Shaping an antibody Fv against a LexA repressor DNA-binding domain-containing protein

Our target is a LexA repressor DNA-binding domain-containing protein from the FCB group, with this sequence: MATTLSEDEKTILRYMIDLEDRGSEWPPARRIVTGTAIGSLRVEALLSTLALRGFVAAHPNLDEDPRYSVTSSGRQTLFKGGS

Our starting Fv has a heavy chain (HC) and a light chain (LC), each numbered sequentially: VH: QVQLVQSGAEVKKPGSSVKVSCKASGGFSRLTVVGWVRQAPGQGLEWVGSVVPVFGIPNYARKFQGRVTITADKSSNIAYMELTSLRFEDTAVYYCARQDVTFVKTPGDFQRIILEVWGQGTTVTVSS VL: QSALTQPPSASGSPGQSVTISCTGTYNDVGYFNSVSWYQQHAGKVPKLMIFEVSNRESGVPDRFSGSKSGNTASLTVSGLQAEDEADYYCSSFDQFDMVYVFGGGTKLTVL

Predicted starting complex, target first:
Amino acid sequence: MATTLSEDEKTILRYMIDLEDRGSEWPPARRIVTGTAIGSLRVEALLSTLALRGFVAAHPNLDEDPRYSVTSSGRQTLFKGGS
Amino acid sequence: QVQLVQSGAEVKKPGSSVKVSCKASGGFSRLTVVGWVRQAPGQGLEWVGSVVPVFGIPNYARKFQGRVTITADKSSNIAYMELTSLRFEDTAVYYCARQDVTFVKTPGDFQRIILEVWGQGTTVTVSS
Amino acid sequence: QSALTQPPSASGSPGQSVTISCTGTYNDVGYFNSVSWYQQHAGKVPKLMIFEVSNRESGVPDRFSGSKSGNTASLTVSGLQAEDEADYYCSSFDQFDMVYVFGGGTKLTVL
């Protein structure tokens, strides 16, 4: 077993996918904090590492906090790992 | 334009240690990784490991576990690789290389997970 | 953590096409699209050419192309030119462990 996502990582990704599938705009970190009830410091750290790993993409948001989306590999890792 | 400038060549004895530095002109963000790749004379590229400088998170190739420590000093914009218990086969050019998450401007743009910027290399010679 | 297999050499005449293979496993090449290609001229630092299997880095001529089938990624150099003589390395990125794996390299000779 090479890799698994933490429960917080899965929660973040599922929340973001749910928003995307509903046609919502890509969320900034603060919306993810509110929607998942995971602490803001942890959400920021996890989004950064998920982006560095290629499971999340960061998008510019003119003079505002970046918005985040789930990449195709991010979706694949949830389907492959289940849960 | 980010640039990576590495410390100078080193000649070391077997059993000693070496610490190579890599200074970034643009600084480190929470979306930056600094990795280390080595190349022995006449050989190919070999991954050593990396650090996420803002969070201090290291990742090491299995071959180097227990002998390598990769760190960064955010305030000085310098990353370091220390390799201990040096052997003759550790003779190589050691490159630092940088990955930054690129902001995606439009839907469907590809996420660049690449070693985009490379330092000039540091020659480490292990000789008795 | 796993090795990527490349042929040790490849050759072609000016104007021809050459394809360099990079074979790994399902987990490093087949499943995700985190394969890149680097060019290294003698005495120089490596230069990124292709990322995410098939995307050319800015400034790379369009005669360089990448593809993947199953667990094998390929770099094709068409319209071969003398300056294409170099070593070519594929790499994959382990998205869970944040570790790169390189192929052994292919020396491309322009005849």

Every structure and every verdict on binding here comes from computation rather than experiment.

Introducing HC F55Q + HC F103I into the binder keeps its predicted affinity about the same. HC Phe55, in CDR-H2, lies against the target's Ala45 and Ser48, which glutamine only grazes. In CDR-H3, HC Phe103 rests on target Ala58 and Pro60, whereas isoleucine meets Ala57 and His59, and HC Gln111 picks up target Thr71. Losses and gains may cancel. The starting design remains the parent, the best design so far.

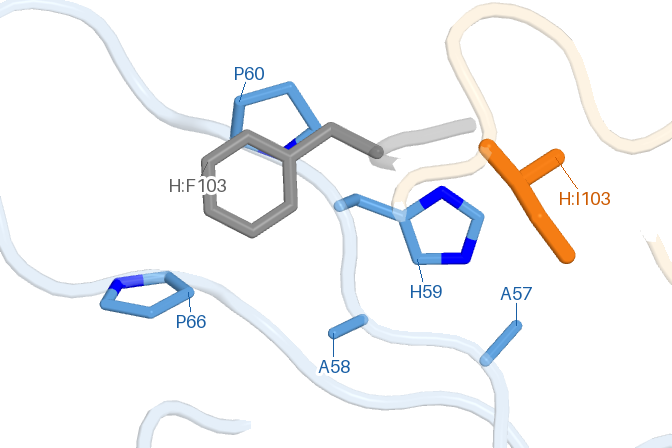
HC F103I near target Ala57, Ala58, His59 and Pro60, with the old side chain gray, the new one orange and target residues blue. In every panel, a dashed line is a polar contact in that particular model; the description keeps to bonds found in a majority of the models.

The HC V52D + LC F96I variant is predicted to be a far weaker binder than the parent. The model cannot place it reliably, so we reason from the old contacts. HC Val52 touches target Leu52, a greasy partner ill suited to a charged aspartate. LC Phe96, in CDR-L3, spans target Thr3, Phe55 and Thr77, which may be too much ground for isoleucine. Either replacement could be responsible.

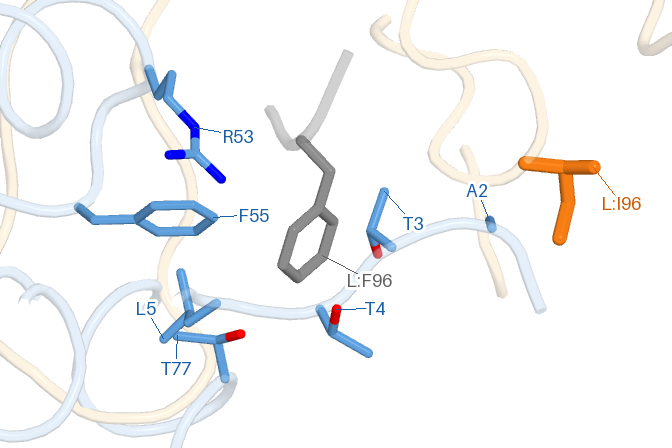
LC F96I laid onto the parent's pose, near target Thr3, Phe55 and Thr77.

With HC R30K, predicted binding is on par with the parent's. This CDR-H1 arginine forms a salt bridge with target Glu44, and lysine preserves it, while HC Gln111 adds a contact with target Val56. Either positive side chain seems to serve, and the parent keeps its arginine.

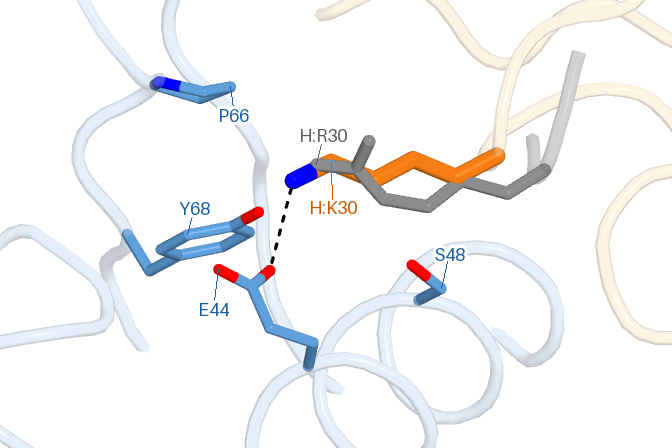
HC R30K with target Glu44, Ser48, Pro66 and Tyr68.

HC L31I + LC Q95R leaves the Fv a much weaker binder in the model. No dependable pose emerges. HC Leu31 only skims the target, but LC Gln95 is closely engaged. Its backbone hydrogen-bonds to target Arg53, and it also bonds to that residue's backbone and to Ser73, while nestling against Arg53 and Phe55. Putting an arginine beside the target's own could cause repulsion and crowding, although the pair leaves the blame open.

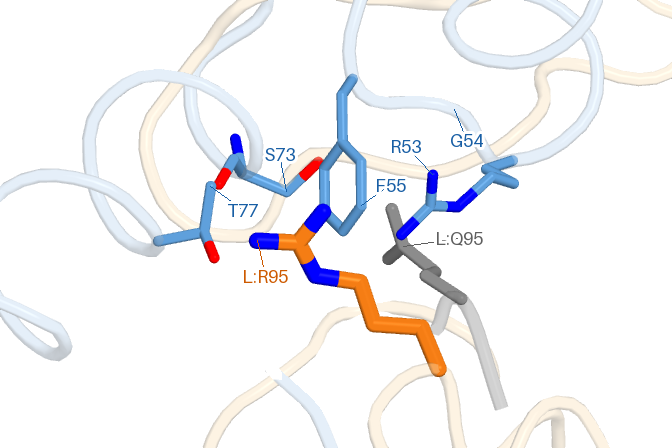
LC Q95R laid onto the parent's pose, near target Arg53, Phe55 and Ser73.

LC Q95Y is a large predicted loss for binding. Here the glutamine is replaced alone, and again the complex has no settled arrangement. Tyrosine can form hydrogen bonds, but its rigid ring probably cannot reproduce the fit of a slim amide around target Arg53 and Ser73.

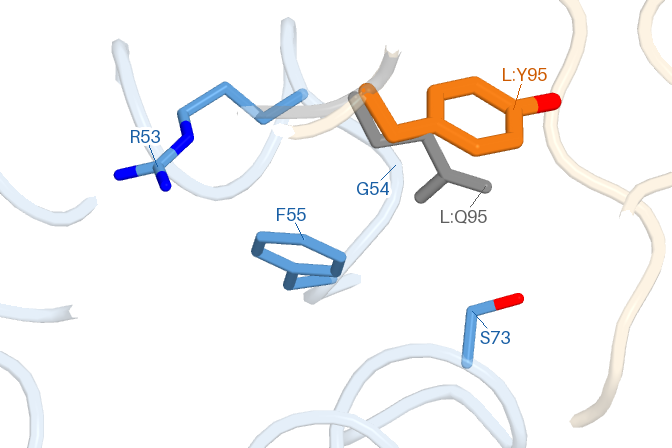
LC Q95Y with target Arg53, Gly54, Phe55 and Ser73.

The expected effect of HC R30N + LC F96S on affinity is strongly detrimental. The pose becomes uncertain. Asparagine has no charge to pair with target Glu44, and serine offers little to cover target Thr3, Phe55 and Thr77. Both are plausible costs, and we cannot separate them.

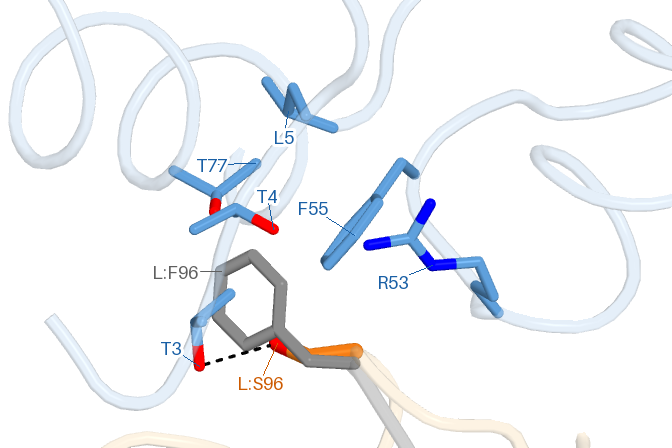
LC F96S near target Thr3, Arg53, Phe55 and Thr77.

Introducing LC F93P sharply lowers predicted affinity. In the parent, this CDR-L3 ring lies against target Arg53, and the variant yields no trustworthy pose. Proline removes the aromatic face and restricts the backbone, so it may also distort the loop carrying LC Gln95 and Phe96.

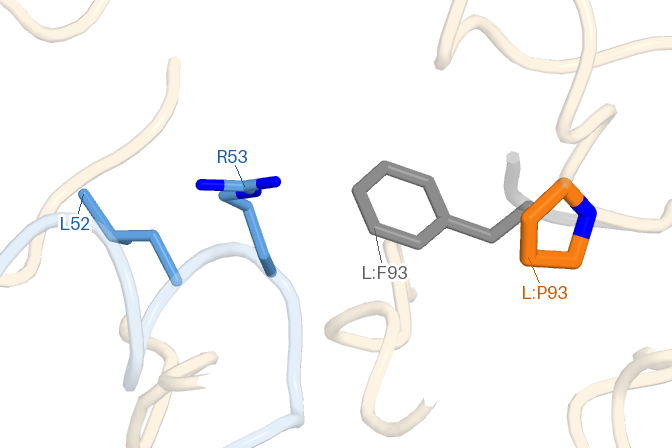
LC F93P laid onto the parent's pose, beside target Leu52 and Arg53.

Built from the same parent, the HC Q99N variant is modelled as by far the weaker binder. HC Gln99 only brushes target Leu52, yet shortening it by one carbon leaves the docking unresolved. The contacts do not explain this. Perhaps the glutamine supports the base of CDR-H3.

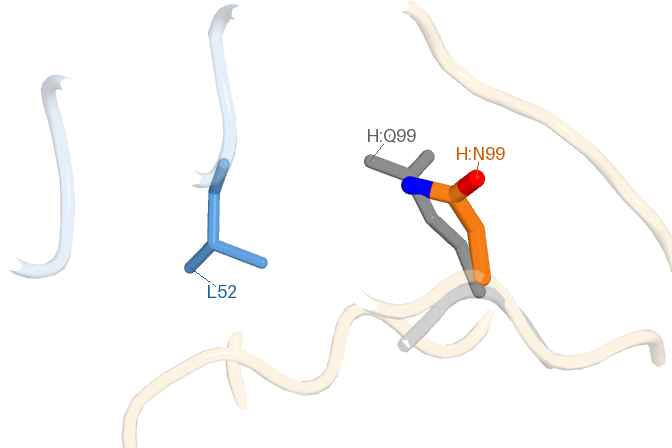
HC Q99N laid onto the parent's pose, near target Leu52.

For HC Q99L + LC Q95Y, computed binding is far weaker than the parent's. Leucine might seem a good neighbor for target Leu52, but no convincing pose appears. Since LC Q95Y produces this outcome by itself, we learn only that the leucine does not rescue it.

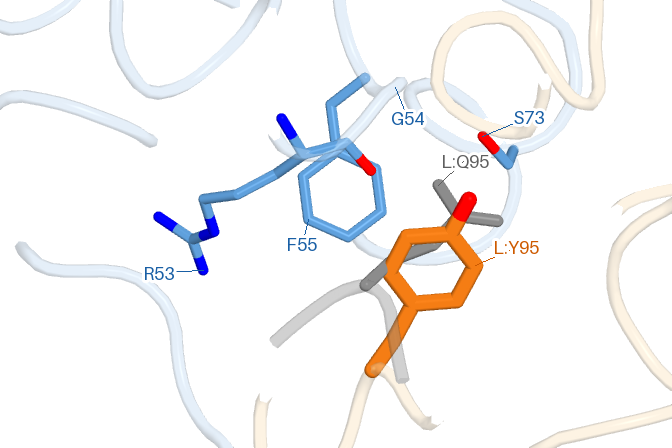
LC Q95Y laid onto the parent's pose, near target Arg53, Phe55 and Ser73.

HC V33T makes the Fv a stronger binder, by prediction. This CDR-H1 valine presses on target Leu52, whereas threonine hardly reaches it, so direct contact does not account for the gain. Threonine keeps the branched shape and adds a hydroxyl, which might suit the surrounding loops. This variant becomes the parent.

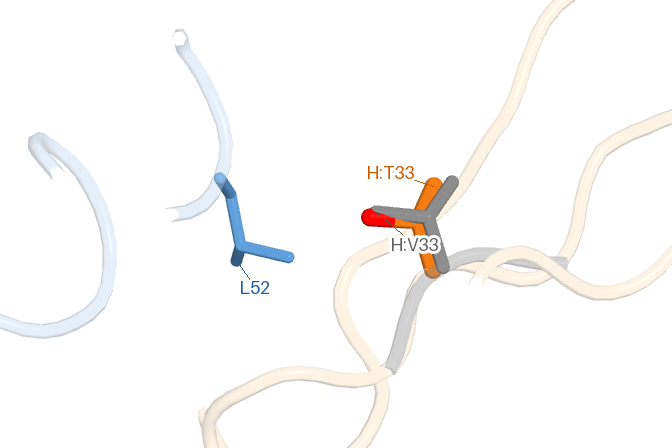
HC V33T beside target Leu52.

LC Y31R is a heavy loss for modelled binding. In CDR-L1, the tyrosine hydrogen-bonds with target Gln76 and leans on Gln76 and Lys80. With arginine, the model finds no reliable placement. Losing those contacts and bringing a positive charge near Lys80 could both matter, at least in this parent.

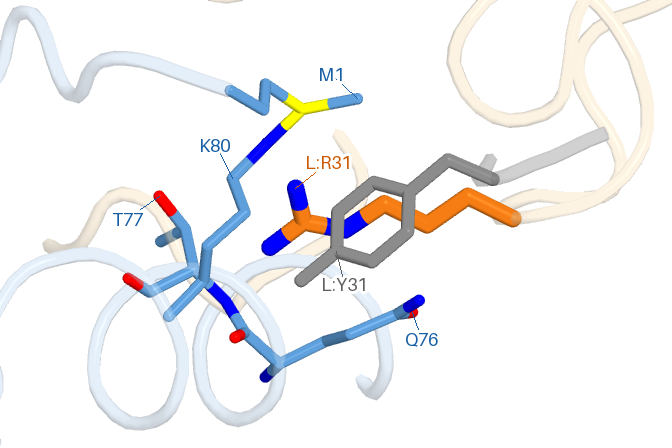
LC Y31R laid onto the parent's pose, near target Gln76, Thr77 and Lys80.

The expected effect of HC V101I + LC F96L is detrimental. Isoleucine at HC 101 retains the valine's contacts with target Ala51 and Leu52. Leucine at LC 96 keeps target Phe55 but gives up Thr3, Thr4 and Thr77, although LC Gln95 gains a hydrogen bond to the backbone of target Gly54. The lost ring is the likelier cause, but it is not tested alone.

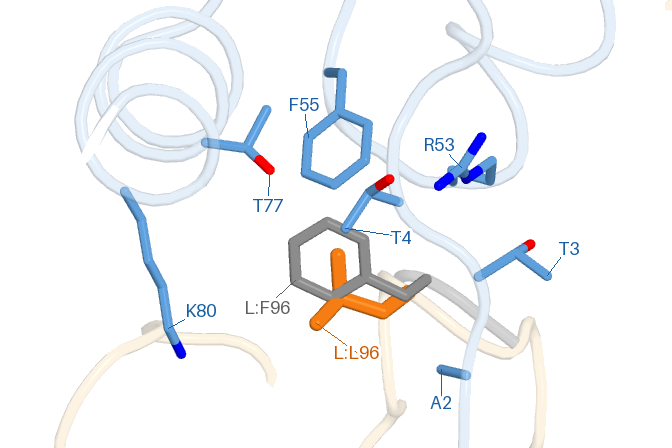
LC F96L with target Thr3, Thr4, Phe55 and Thr77.

Introducing HC I113W lowers predicted affinity. Both isoleucine and tryptophan at this CDR-H3 position sit against target Gly54. The larger ring finds no additional partner, and its bulk may be awkward so close to the target's backbone.

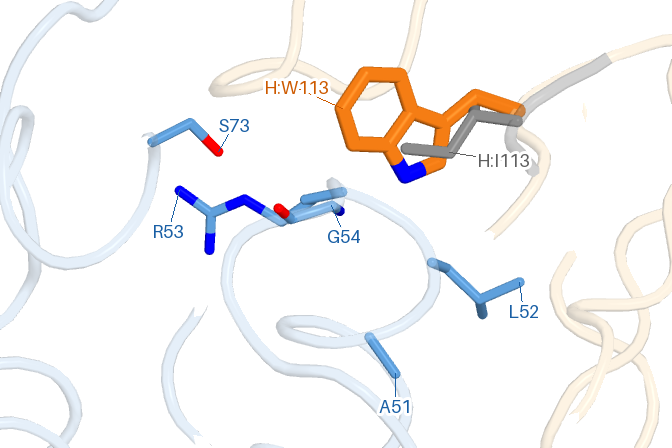
HC I113W near target Leu52, Arg53 and Gly54.

The LC Y31R + LC V99T variant is predicted to bind more strongly than the parent. The arginine gives up the tyrosine's bonds to target Gln76 and only skirts Thr77 and Lys80. Neither valine nor threonine at LC 99 holds a steady target contact. But the pose shifts. HC Phe103 trades target His59 for Ala51 and Ala58, HC Phe110 reaches target Ala57, and HC Gln111 loses Ala57 and its bond to the Val56 backbone.

Recall that LC Y31R alone fares very badly in this same parent. Thr99 therefore changes how the arginine is received, perhaps by favoring the new pose, though we have no result for LC V99T alone. Both replacements go into the new parent.

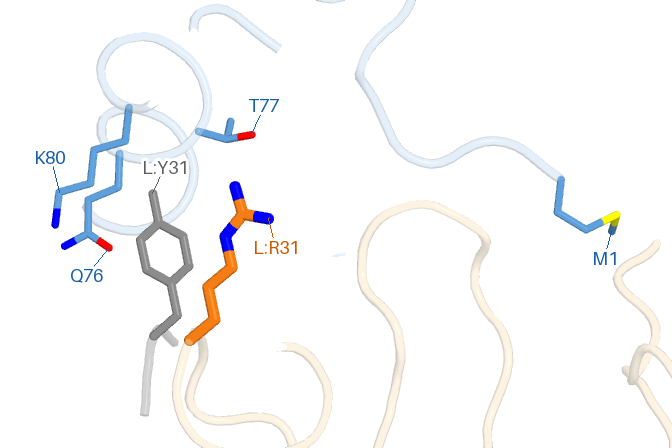
LC Y31R near target Gln76, Thr77 and Lys80.

With LC G30E, computed binding falls far below the parent's. Neither residue has a lasting target contact, but the interface rearranges. HC Leu31 leaves target Leu52, and HC Phe103 slips from target Ala51 and Ala58 back to His59. New contacts from HC Gln111 and LC Gln95 apparently do not compensate. Glycine may allow a CDR-L1 shape that glutamate disfavors.

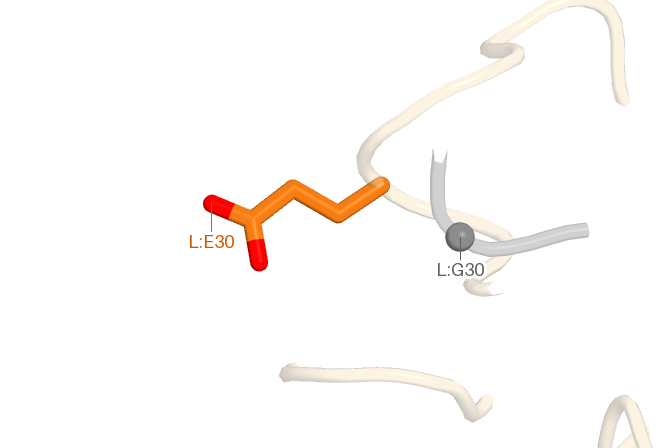
LC G30E, with no target residue close enough to draw.

HC L115K leaves the Fv a stronger predicted binder. This CDR-H3 position has no steady hold on the target before or after, and the only contact change is that LC Phe32 lets go of target Ser73. The contacts offer no explanation, though an indirect effect on the loop is possible. Lysine is carried into the parent.

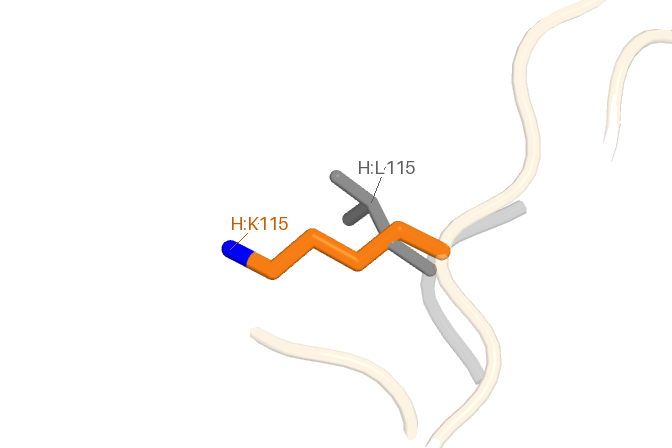
HC L115K, with no target residue near enough to show.

HC F55N + LC R31K is a large loss for predicted binding. HC Phe55 covers target Glu44, Ala45 and Ser48, while asparagine just grazes Ala45 and Thr49. Lysine at LC 31 loses even the arginine's faint contacts. HC Phe110 gains target Thr71, but HC Arg112, LC Phe32 and LC Gln95 lose their packing against target Gly54, Phe55 and Arg53, respectively. Glutamine at HC 55 was tolerated in an earlier pair, so we cannot simply declare the ring essential. Asparagine's shorter reach, the changed parent or the lysine could each matter.

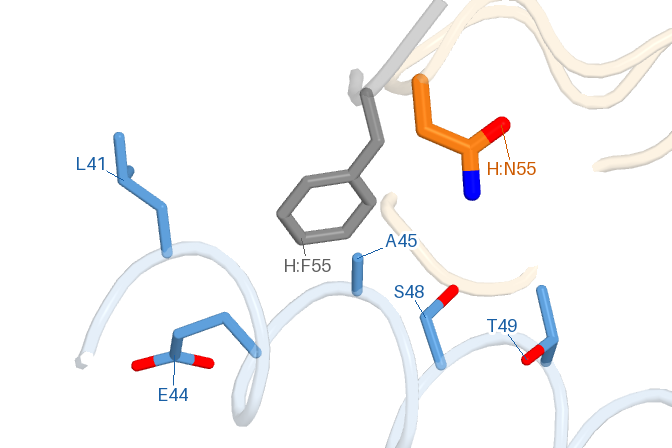
HC F55N near target Glu44, Ala45, Ser48 and Thr49.

The expected effect of LC Q95A + LC M98Y is severely detrimental. LC Gln95 bonds to target Arg53 and lies against Phe55, while LC Met98 fits along target Thr49, Leu52 and Arg53. After replacement, neither position stays in contact, the pose shifts, and HC Arg112 leaves target Gly54. Alanine lacks the amide, and tyrosine lacks methionine's flexibility, so either could unseat CDR-L3.

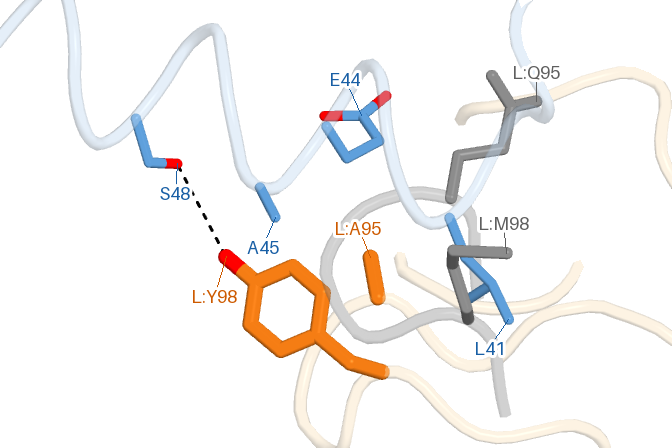
LC Q95A + LC M98Y, with the old binder laid onto the new pose, near target Leu41, Glu44, Ala45 and Ser48.

Our best design thus carries HC V33T + HC L115K + LC Y31R + LC V99T. It has a confidently modelled interface and is predicted to bind far better than the start.

Its sequence is: VH: QVQLVQSGAEVKKPGSSVKVSCKASGGFSRLTTVGWVRQAPGQGLEWVGSVVPVFGIPNYARKFQGRVTITADKSSNIAYMELTSLRFEDTAVYYCARQDVTFVKTPGDFQRIIKEVWGQGTTVTVSS VL: QSALTQPPSASGSPGQSVTISCTGTYNDVGRFNSVSWYQQHAGKVPKLMIFEVSNRESGVPDRFSGSKSGNTASLTVSGLQAEDEADYYCSSFDQFDMTYVFGGGTKLTVL

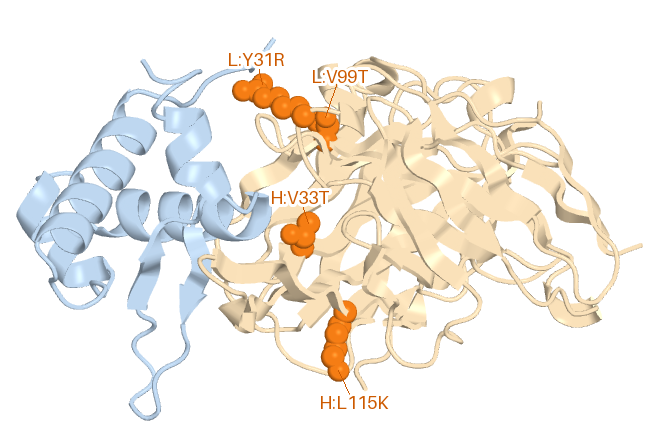
The final complex, with the target pale blue, the binder pale orange and side chains that differ from the start as orange spheres.

So what does this target want? The predictions favor a nonpolar surround for its Leu52, supplied by HC Leu31, Val52 and Val101 and LC Met98. Around its Arg53 and Phe55, they favor glutamine at LC 95, flanked by aromatic rings at LC 93 and 96. Its Glu44 suits a positive side chain at HC 30, with HC Phe55 covering the adjoining helix. CDR-H3 completes the modelled interface: HC Phe103 and Phe110 lie along the target strand from Val56 to His59, HC Asp109 bonds to target Ser72, and HC Arg112 bonds to the backbone of target Leu52.

The predictions also favor changes at positions with little direct contact: threonine at HC 33, lysine at HC 115, and arginine at LC 31 when accompanied by LC Thr99. They argue against tyrosine at LC 95, proline at LC 93, glutamate at LC 30, asparagine at HC 99 and tryptophan at HC 113. On the less certain evidence of paired replacements, they also discourage a charge at HC 52 and anything smaller than phenylalanine at LC 96.